# Designing a minibinder against PhaE

The target is poly(3-hydroxyalkanoate) polymerase subunit PhaE from Nitrososphaerota.

Target sequence: MSGKPVALSSVGPMRNYANDLKKVVTEVIDSYDDMVEFNQRLAEYYKQLSETWVDAQKKVDAKSPSIPQDVENIEAYKRVWIDIFENDFTGLFDSEKFAQNYGKMVSAELELTKHWENILNVMLQAMKLPTRKEIDEVYKEMHELRRRVSKLEKKENEKNAA

Starting binder: MSIKLMIKLDKILIILFEVAKKEYGDGDDDDDDKFSSLIKLAEKEIELNDKLIEILEKGDVDSEKFMEILKKLASNQAELIILMRKIFFKR

Computed backbone of the complex, before any changes:
Amino acid sequence: MSGKPVALSSVGPMRNYANDLKKVVTEVIDSYDDMVEFNQRLAEYYKQLSETWVDAQKKVDAKSPSIPQDVENIEAYKRVWIDIFENDFTGLFDSEKFAQNYGKMVSAELELTKHWENILNVMLQAMKLPTRKEIDEVYKEMHELRRRVSKLEKKENEKNAA
Amino acid sequence: MSIKLMIKLDKILIILFEVAKKEYGDGDDDDDDKFSSLIKLAEKEIELNDKLIEILEKGDVDSEKFMEILKKLASNQAELIILMRKIFFKR
Repeated sequence: MSGKPVALSSVGPMRNYANDLKKVVTEVIDSYDDMVEFNQRLAEYYKQLSETWVDAQKKVDAKSPSIPQDVENIEAYKRVWIDIFENDFTGLFDSEKFAQNYGKMVSAELELTKHWENILNVMLQAMKLPTRKEIDEVYKEMHELRRRVSKLEKKENEKNAA
Repeated sequence: MSIKLMIKLDKILIILFEVAKKEYGDGDDDDDDKFSSLIKLAEKEIELNDKLIEILEKGDVDSEKFMEILKKLASNQAELIILMRKIFFKR
């Protein structure tokens, strides 16, 4: 049976709560959509890291099928390991594939933050507290008012000097 | 930081849905079931995100458990979206 949002929003002292709840739910739905995108990009990010690791280790294994036991050959093995892994991961991090996925992951995170800010703004407006935008507008108006007062004082001073 | 932000969101939703359940749940089991279902899904979301944070902090990200949790999160989030649309917007 469907919930009846009209019944939740239509009567009595709970009207404002239901309307604010609907505004919050809209932002929450968008937040879950952003989180789905973030999770998909996170999974791809770690898939790219894992595949690069496996491929790099295959290259190491091709040059040294077993880990040497003596000190001099172990140090040579370590240098080969580091060189191959540094080269392969630098290639990954410089790739268009990595940059595109990483960029989409960061963008989803930024969009989630925006929705959170919108939710907070809805809650602040419901409590009749000023938003950052409203505070910025007050500062602009005070600055303009100071400018007008300064002009009136200059005009009065010119009148008195005359 | 996004995962911890989603946990905060889920906690706020649980409070809002508990208030809505109290104010609009008139003893009709169908309405109580819908708000109770939303609360359970949000609680599950918190649990899954806590597990995801643990995996990321341990660095155990190439495990079947990591991918399993991401799949469960996607399914849970889809159910939340569908149910919220049905309850609040009839979509």

All structures here are computer models, and the effects on binding are predicted from them rather than measured.

## Leu5Ala + Met67Leu

Does Leu5Ala + Met67Leu make the starting binder stronger, weaker or no different?

Prediction: Weaker. Leu5, in the binder's first helix, rests against target Leu112 and Trp116, and alanine appears too short to reach either. Leu67 keeps methionine's contact with target Ala43, so position 5 is the likelier cause. The starting binder remains the working design.

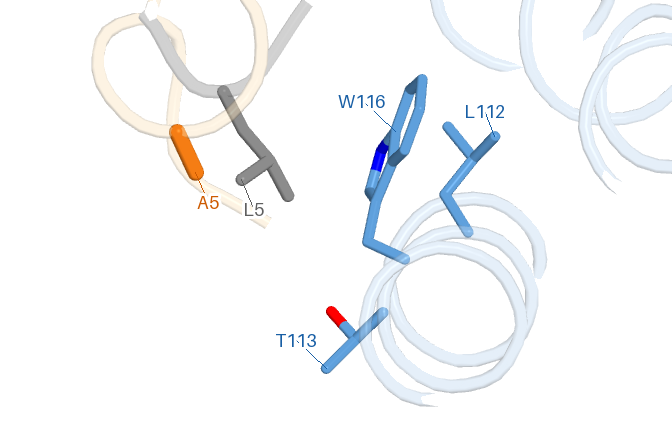
Leu5Ala beside target Leu112, Thr113 and Trp116, with the old side chain gray, the new one orange and target residues blue. Only one of the repeated predictions is pictured each time, with dashes for its possible hydrogen bonds; the text follows the consensus of the predictions, so the two can differ.

## Leu5Ile + Met6Gln + Tyr24Phe + Ile81Val

Do these four swaps hurt binding?

Prediction: No, binding is essentially unchanged. Ile5 still reaches target Trp116, and Val81 keeps target Ile29 and Tyr32. Phe24 adds target Ser9, Met14 and Tyr17, while Gln6 gives up target Tyr32 and Leu112. Gains and losses may cancel, and the working design stays.

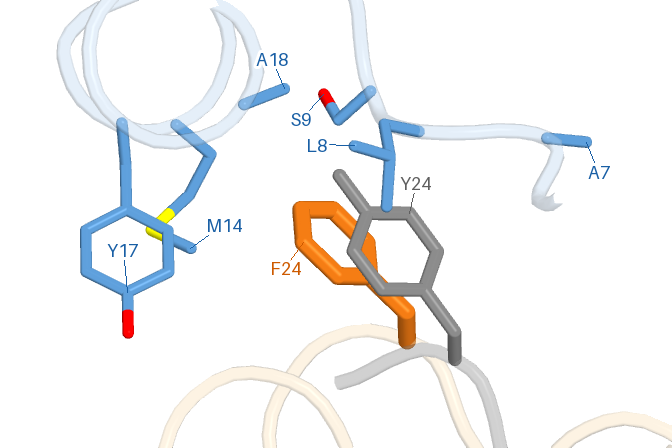
Tyr24Phe with target Leu8, Ser9, Met14 and Tyr17.

## Asn49Tyr + Arg91Gln

Would Asn49Tyr + Arg91Gln bind better or worse than the working design?

Prediction: Far better. The swapped residues' contacts hardly explain it: Tyr49, in the second helix, only grazes target Asn39, and position 91 makes no lasting contact before or after. The binder settles differently, bringing its Ile3, Phe17 and Tyr24 against target Leu42, Leu21 and Ala18, respectively. This becomes the working design.

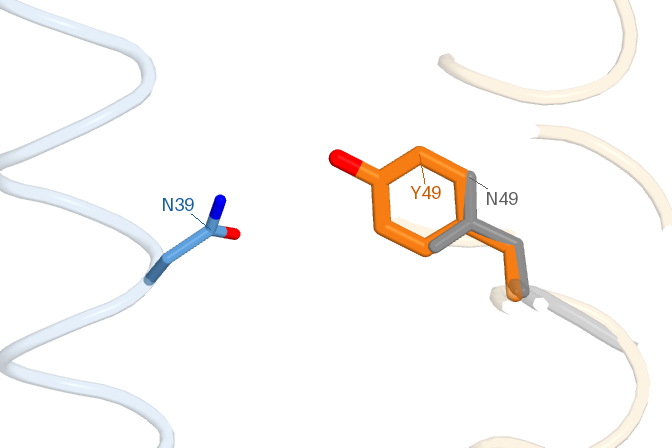
Asn49Tyr near target Asn39, with the old binder overlaid on the new pose.

## Met6Gln + Leu16Val + Phe66Leu + Met84Glu

Is this combination a stronger binder, a weaker one or neither?

Prediction: Much weaker. Binder Leu16 touches target Tyr17, Leu21, Val24, Met123 and Met127, whereas valine retains only Val24. Glu84 hydrogen-bonds to target Tyr32 but loses target Val25 and Val28, a greasy patch that probably suits methionine better than a charge. The binder also moves, and no single swap can be blamed.

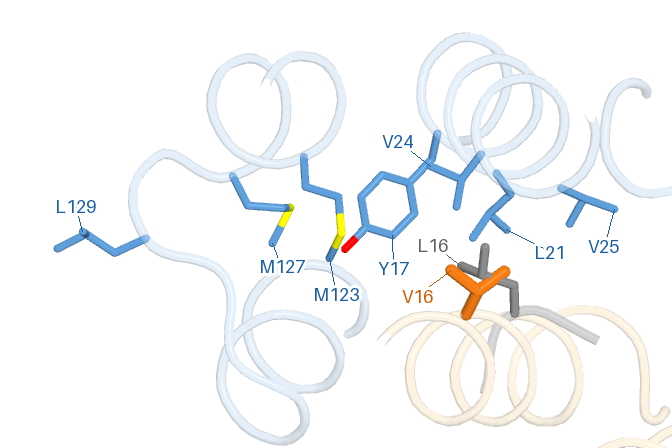
Leu16Val among target Tyr17, Leu21, Val24, Met123 and Met127.

## Val19Ala + Tyr49Ser

Does Val19Ala + Tyr49Ser harm binding?

Prediction: Yes, severely. Ala19 loses valine's contact with target Tyr17, and Ser49 no longer brushes target Asn39. As the binder repositions, its Leu16 also loses both packing and a backbone hydrogen bond with target Tyr17. Bulk at either swapped position may help hold the earlier arrangement.

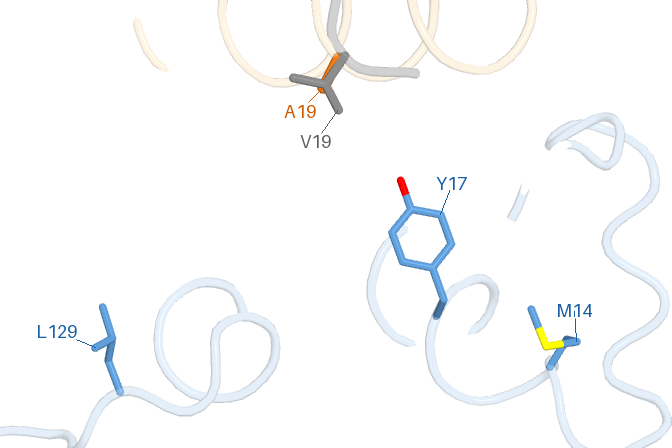
Val19Ala beside target Met14 and Tyr17.

## Leu13Ile + Phe17Ile

Is Leu13Ile + Phe17Ile a step up or down from the working design?

Prediction: A large step down. Ile13 keeps target Val28 and adds target Tyr32, but Ile17 loses the contact phenylalanine makes with target Leu21. The binder shifts, separating its Leu16 from target Tyr17. Isoleucine branches close to the backbone and may fit this helix face poorly despite being hydrophobic.

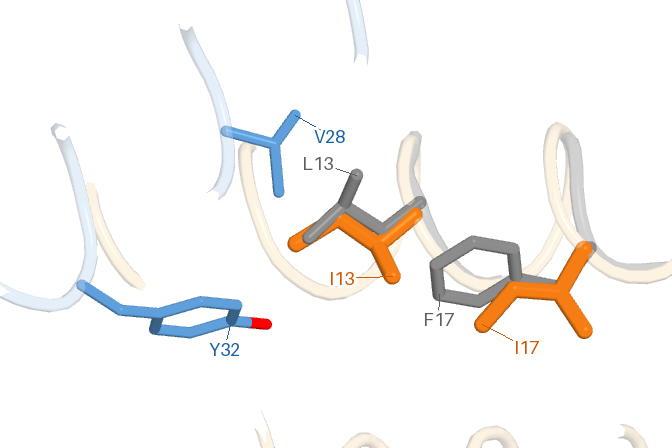
Leu13Ile + Phe17Ile with target Val28 and Tyr32, the old binder overlaid on the new pose.

## Val19His + Asp60Asn + Phe66Leu + Arg85Lys

Stronger, weaker or unchanged: where does this variant belong?

Prediction: Weaker. His19 and Lys85 preserve contacts with target Tyr17 and Ile29, respectively. However, Asn60 loses the binder loop's backbone hydrogen bond to target Tyr46, and Leu66 loses phenylalanine's contacts with target Leu42 and Tyr46. A looser hold around that tyrosine is a plausible cause.

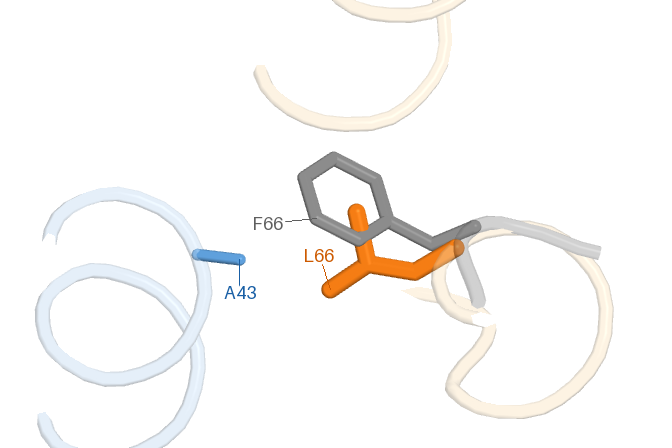
Phe66Leu near target Ala43, with the old binder overlaid on the new pose.

## Leu52Ile + Phe89His

Does binding suffer with Leu52Ile + Phe89His?

Prediction: Yes, greatly, though the model cannot place this variant reliably, so its contacts are unknown. In the working design, Leu52 grazes target Leu42, and Phe89 lies against target Lys22 and Ile29. The more polar histidine may cover those side chains' hydrocarbon surfaces less well.

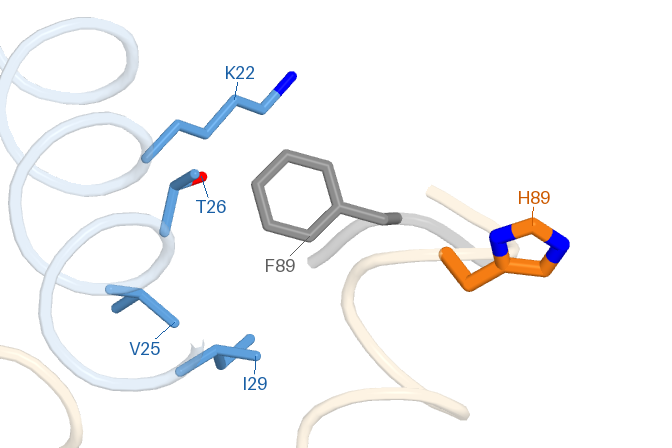
Phe89His with target Lys22, Val25, Thr26 and Ile29.

## Met6Phe + Leu9Trp + Val19Trp + Gln77Lys

Would you expect better or worse binding from these swaps?

Prediction: Worse. Phe6 adds target Phe38 and Leu112, and Trp9 spreads from target Trp116 onto Ser31, Leu112 and His115. Yet Lys77 loses glutamine's hydrogen bond to target Asn39. Trp19 still touches target Tyr17, but binder Leu16 and Phe17 let go of target Tyr17 and Leu21. Added bulk may disturb neighboring contacts.

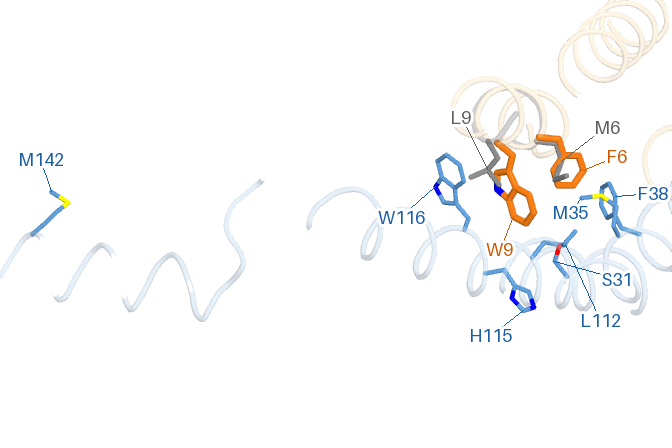
Leu9Trp + Met6Phe among target Met35, Phe38, Leu112 and Trp116.

## Leu5Ile + Asp62Met + Leu73Asn + Phe88Met

Does this set strengthen binding, weaken it or leave it alone?

Prediction: It weakens binding sharply, and no trustworthy arrangement emerges. In the working design, Phe88 covers target Leu21, Lys22 and Val25, Asp62 makes a backbone hydrogen bond with target Tyr46, and Leu73 skims target Asn39. Leu5Ile was tolerated in an earlier combination, so the other swaps look more suspect.

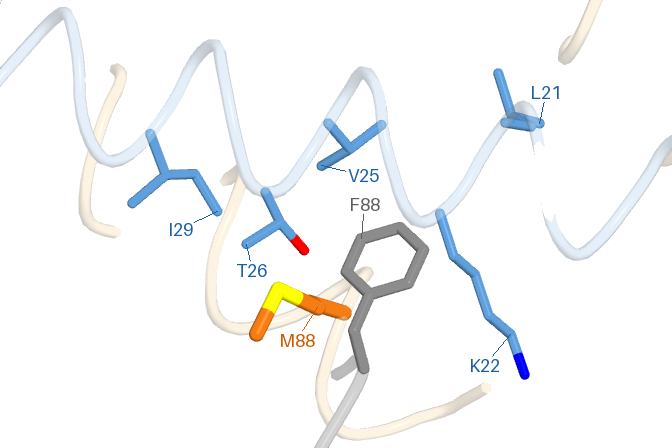
Phe88Met with target Leu21, Lys22 and Val25.

## Leu9Met + Glu23Val + Leu56Gly + Ala78Gly

Is this variant detrimental to binding?

Prediction: Yes, binding drops. Met9 and Val23 keep their respective partners, target Trp116 and Met14, but Gly56 loses leucine's contact with target Tyr46. Both new glycines sit within binder helices, which their flexibility could destabilize.

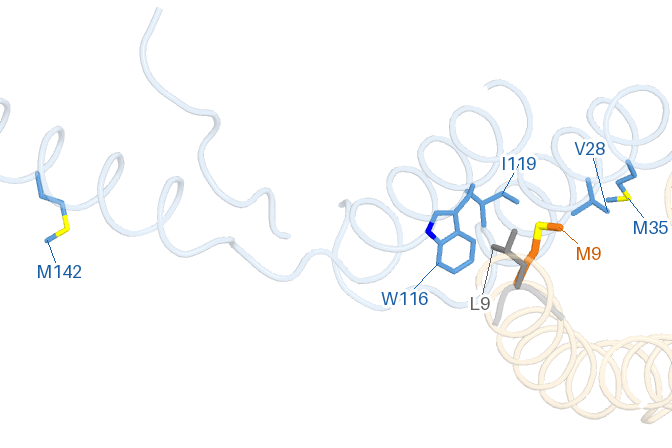
Leu9Met near target Trp116 and Ile119.

## Phe17Trp + Leu56Glu

Should Phe17Trp + Leu56Glu bind more or less tightly than the working design?

Prediction: Much less tightly. Trp17 meets target Val25 instead of Leu21, and the repositioned binder loses the contacts between its Leu16 and target Tyr17. Glu56 stays against target Tyr46 and gains a hydrogen bond to it, which is not enough to rescue the pair.

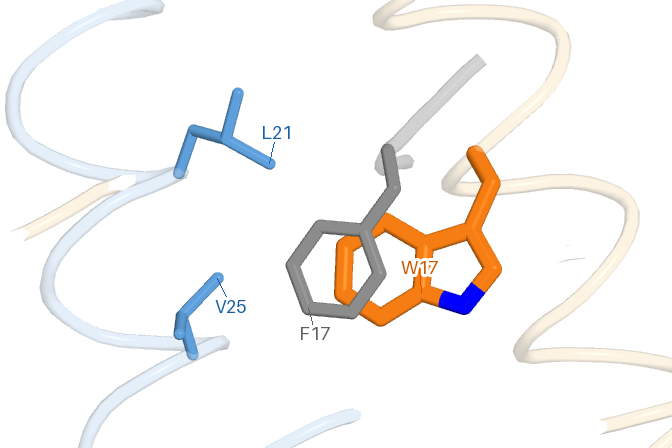
Phe17Trp beside target Leu21 and Val25.

## Ile15Val + Tyr24Arg

Is Ile15Val + Tyr24Arg stronger, weaker or about the same?

Prediction: About the same. Binder position 15 has no lasting target contact either way. Arg24 gives up tyrosine's contact with target Ala18 and its hydrogen bond to the backbone of target Met14, suggesting that both are dispensable. The working design stays.

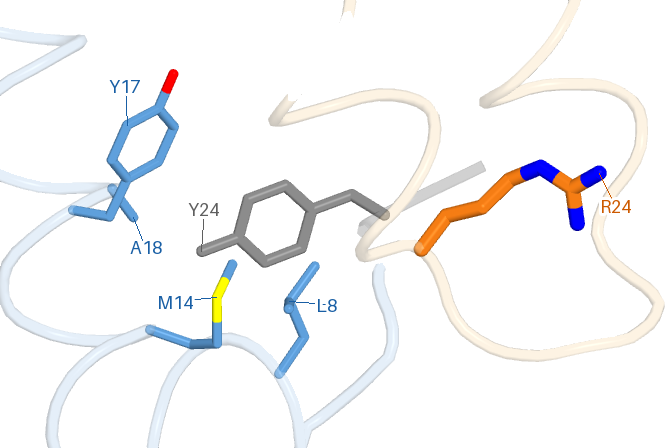
Tyr24Arg near target Met14, Tyr17 and Ala18.

## Leu13Val + Tyr49Met

Does Leu13Val + Tyr49Met cost any binding?

Prediction: Yes, binding falls. Val13 keeps target Val28 and adds Tyr32, as isoleucine did, while Met49 brushes target Met35 instead of Asn39. The binder moves, and its Leu16 again parts from target Tyr17. Either swap could be responsible.

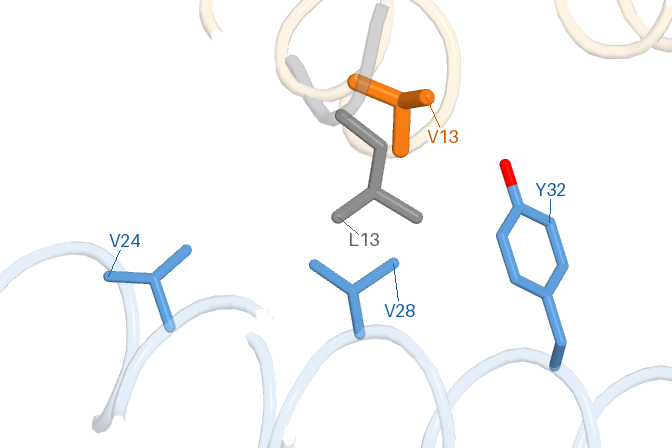
Leu13Val with target Val24, Val28 and Tyr32.

## Ser2Gln + Leu13Ile + Leu56Met + Asp60Met

Would this variant outperform the working design or trail it?

Prediction: It trails far behind. Gln2 keeps target Phe38 and Glu109. Met60 gains side-chain contact with target Tyr46, but Met56 loses it. Ile13 again reaches target Tyr32 while binder Leu16 leaves target Tyr17. That pattern accompanies every replacement of Leu13, hinting that leucine helps seat the first helix.

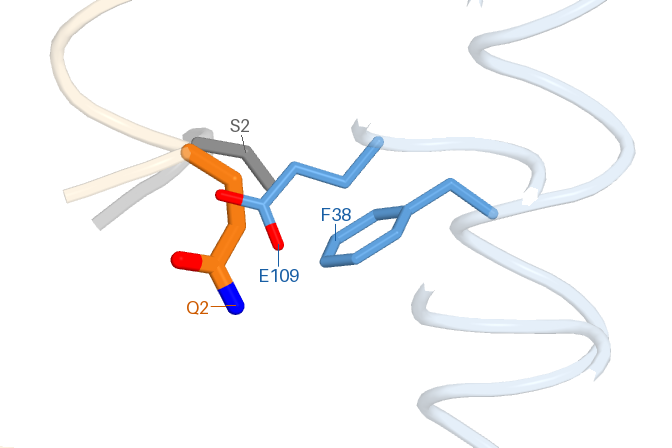
Ser2Gln beside target Phe38 and Glu109.

## Ser2Ile + Ser63Leu + Phe66Leu + Ala74Ser

Do these swaps give a stronger binder, a weaker one or no change?

Prediction: A stronger binder. Ile2 adds target Leu112 to serine's contacts with Phe38 and Glu109. In the third helix, Leu63 extends from target Tyr46 to Lys47 and Ser50, and Ser74 supplies a hydrogen bond to target Asn39 that alanine's side chain cannot. Leu66 keeps target Tyr46 but loses Leu42, which binder Leu52 now meets more fully as the binder resettles.

Wider nonpolar coverage and the new hydrogen bond may both help. Phe66Leu also appears in two variants predicted to be weaker, so it may simply be tolerated here. This becomes the working design.

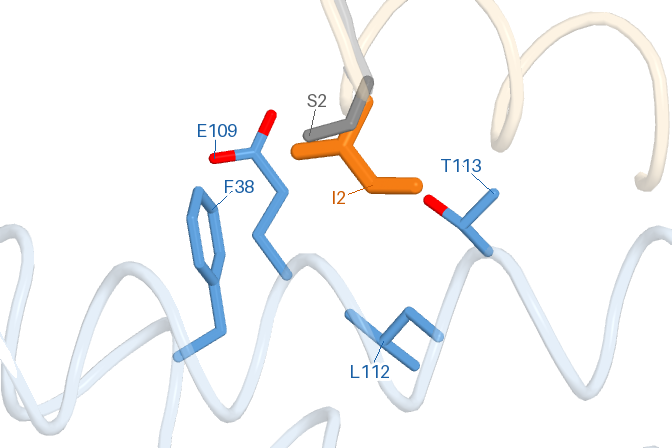
Ser2Ile with target Phe38, Glu109 and Leu112, the old binder overlaid on the new pose.

## Met6Gln + Leu70His

Does Met6Gln + Leu70His impair binding?

Prediction: Yes, binding declines. Gln6 keeps target Met35 and gains a hydrogen bond to target Trp116. His70 trades leucine's nonpolar partners, target Leu42 and Ala43, for target Gln40, and binder Ser74 loses its hydrogen bond to target Asn39. Since Met6Gln was tolerated in one earlier combination, histidine is the likelier problem.

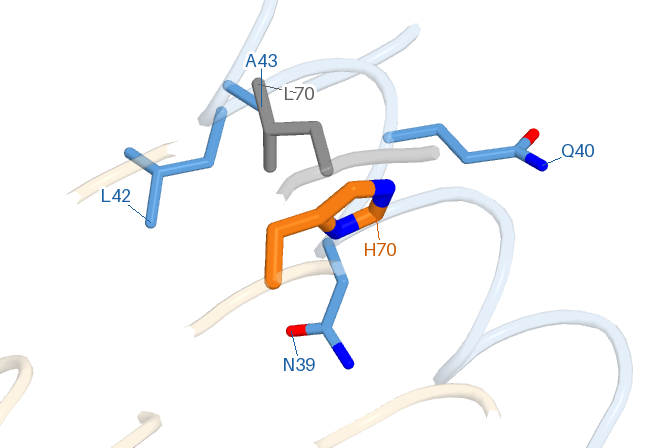
Leu70His among target Asn39, Gln40, Leu42 and Ala43.

## The final design

The best design carries Ser2Ile + Asn49Tyr + Ser63Leu + Phe66Leu + Ala74Ser + Arg91Gln. It is predicted to bind far better than the starting binder, with a confidently modelled interface.

Final sequence: MIIKLMIKLDKILIILFEVAKKEYGDGDDDDDDKFSSLIKLAEKEIELYDKLIEILEKGDVDLEKLMEILKKLSSNQAELIILMRKIFFKQ

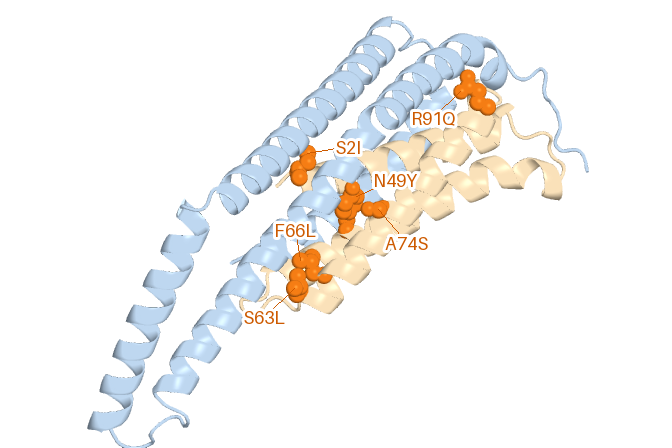
The final complex, with the target pale blue, the binder pale orange and side chains that differ from the start as orange spheres.

## What this target wants

The predictions favor broad hydrophobic coverage, although swaps always came in groups, so individual preferences are inferred. On the binder's first helix, keep Leu13 against target Val28, and Leu16, Phe17 and Val19 around target Tyr17 and Leu21. Ile2 and a sizeable aliphatic residue at position 5 cover target Phe38, Leu112 and Trp116.

On the third helix, the models favor nonpolar Met84, Phe88 and Phe89 over the target's stretch from Leu21 to Ile29. Binder leucines 56, 63 and 66 surround target Tyr46, and Leu70 covers target Leu42 and Ala43. Polar Ser74 and Gln77 suit target Asn39 as hydrogen-bond partners. Binder Tyr49 is worth retaining despite its slight contact, while positions 15 and 24 appear tolerant.

The predictions argue against shortening the main hydrophobic side chains, replacing them with polar or charged ones, putting glycine in the helices or crowding the first helix with tryptophan. Above all, preserve the contact between binder Leu16 and target Tyr17: every variant that loses it is predicted to bind worse, whatever it gains elsewhere.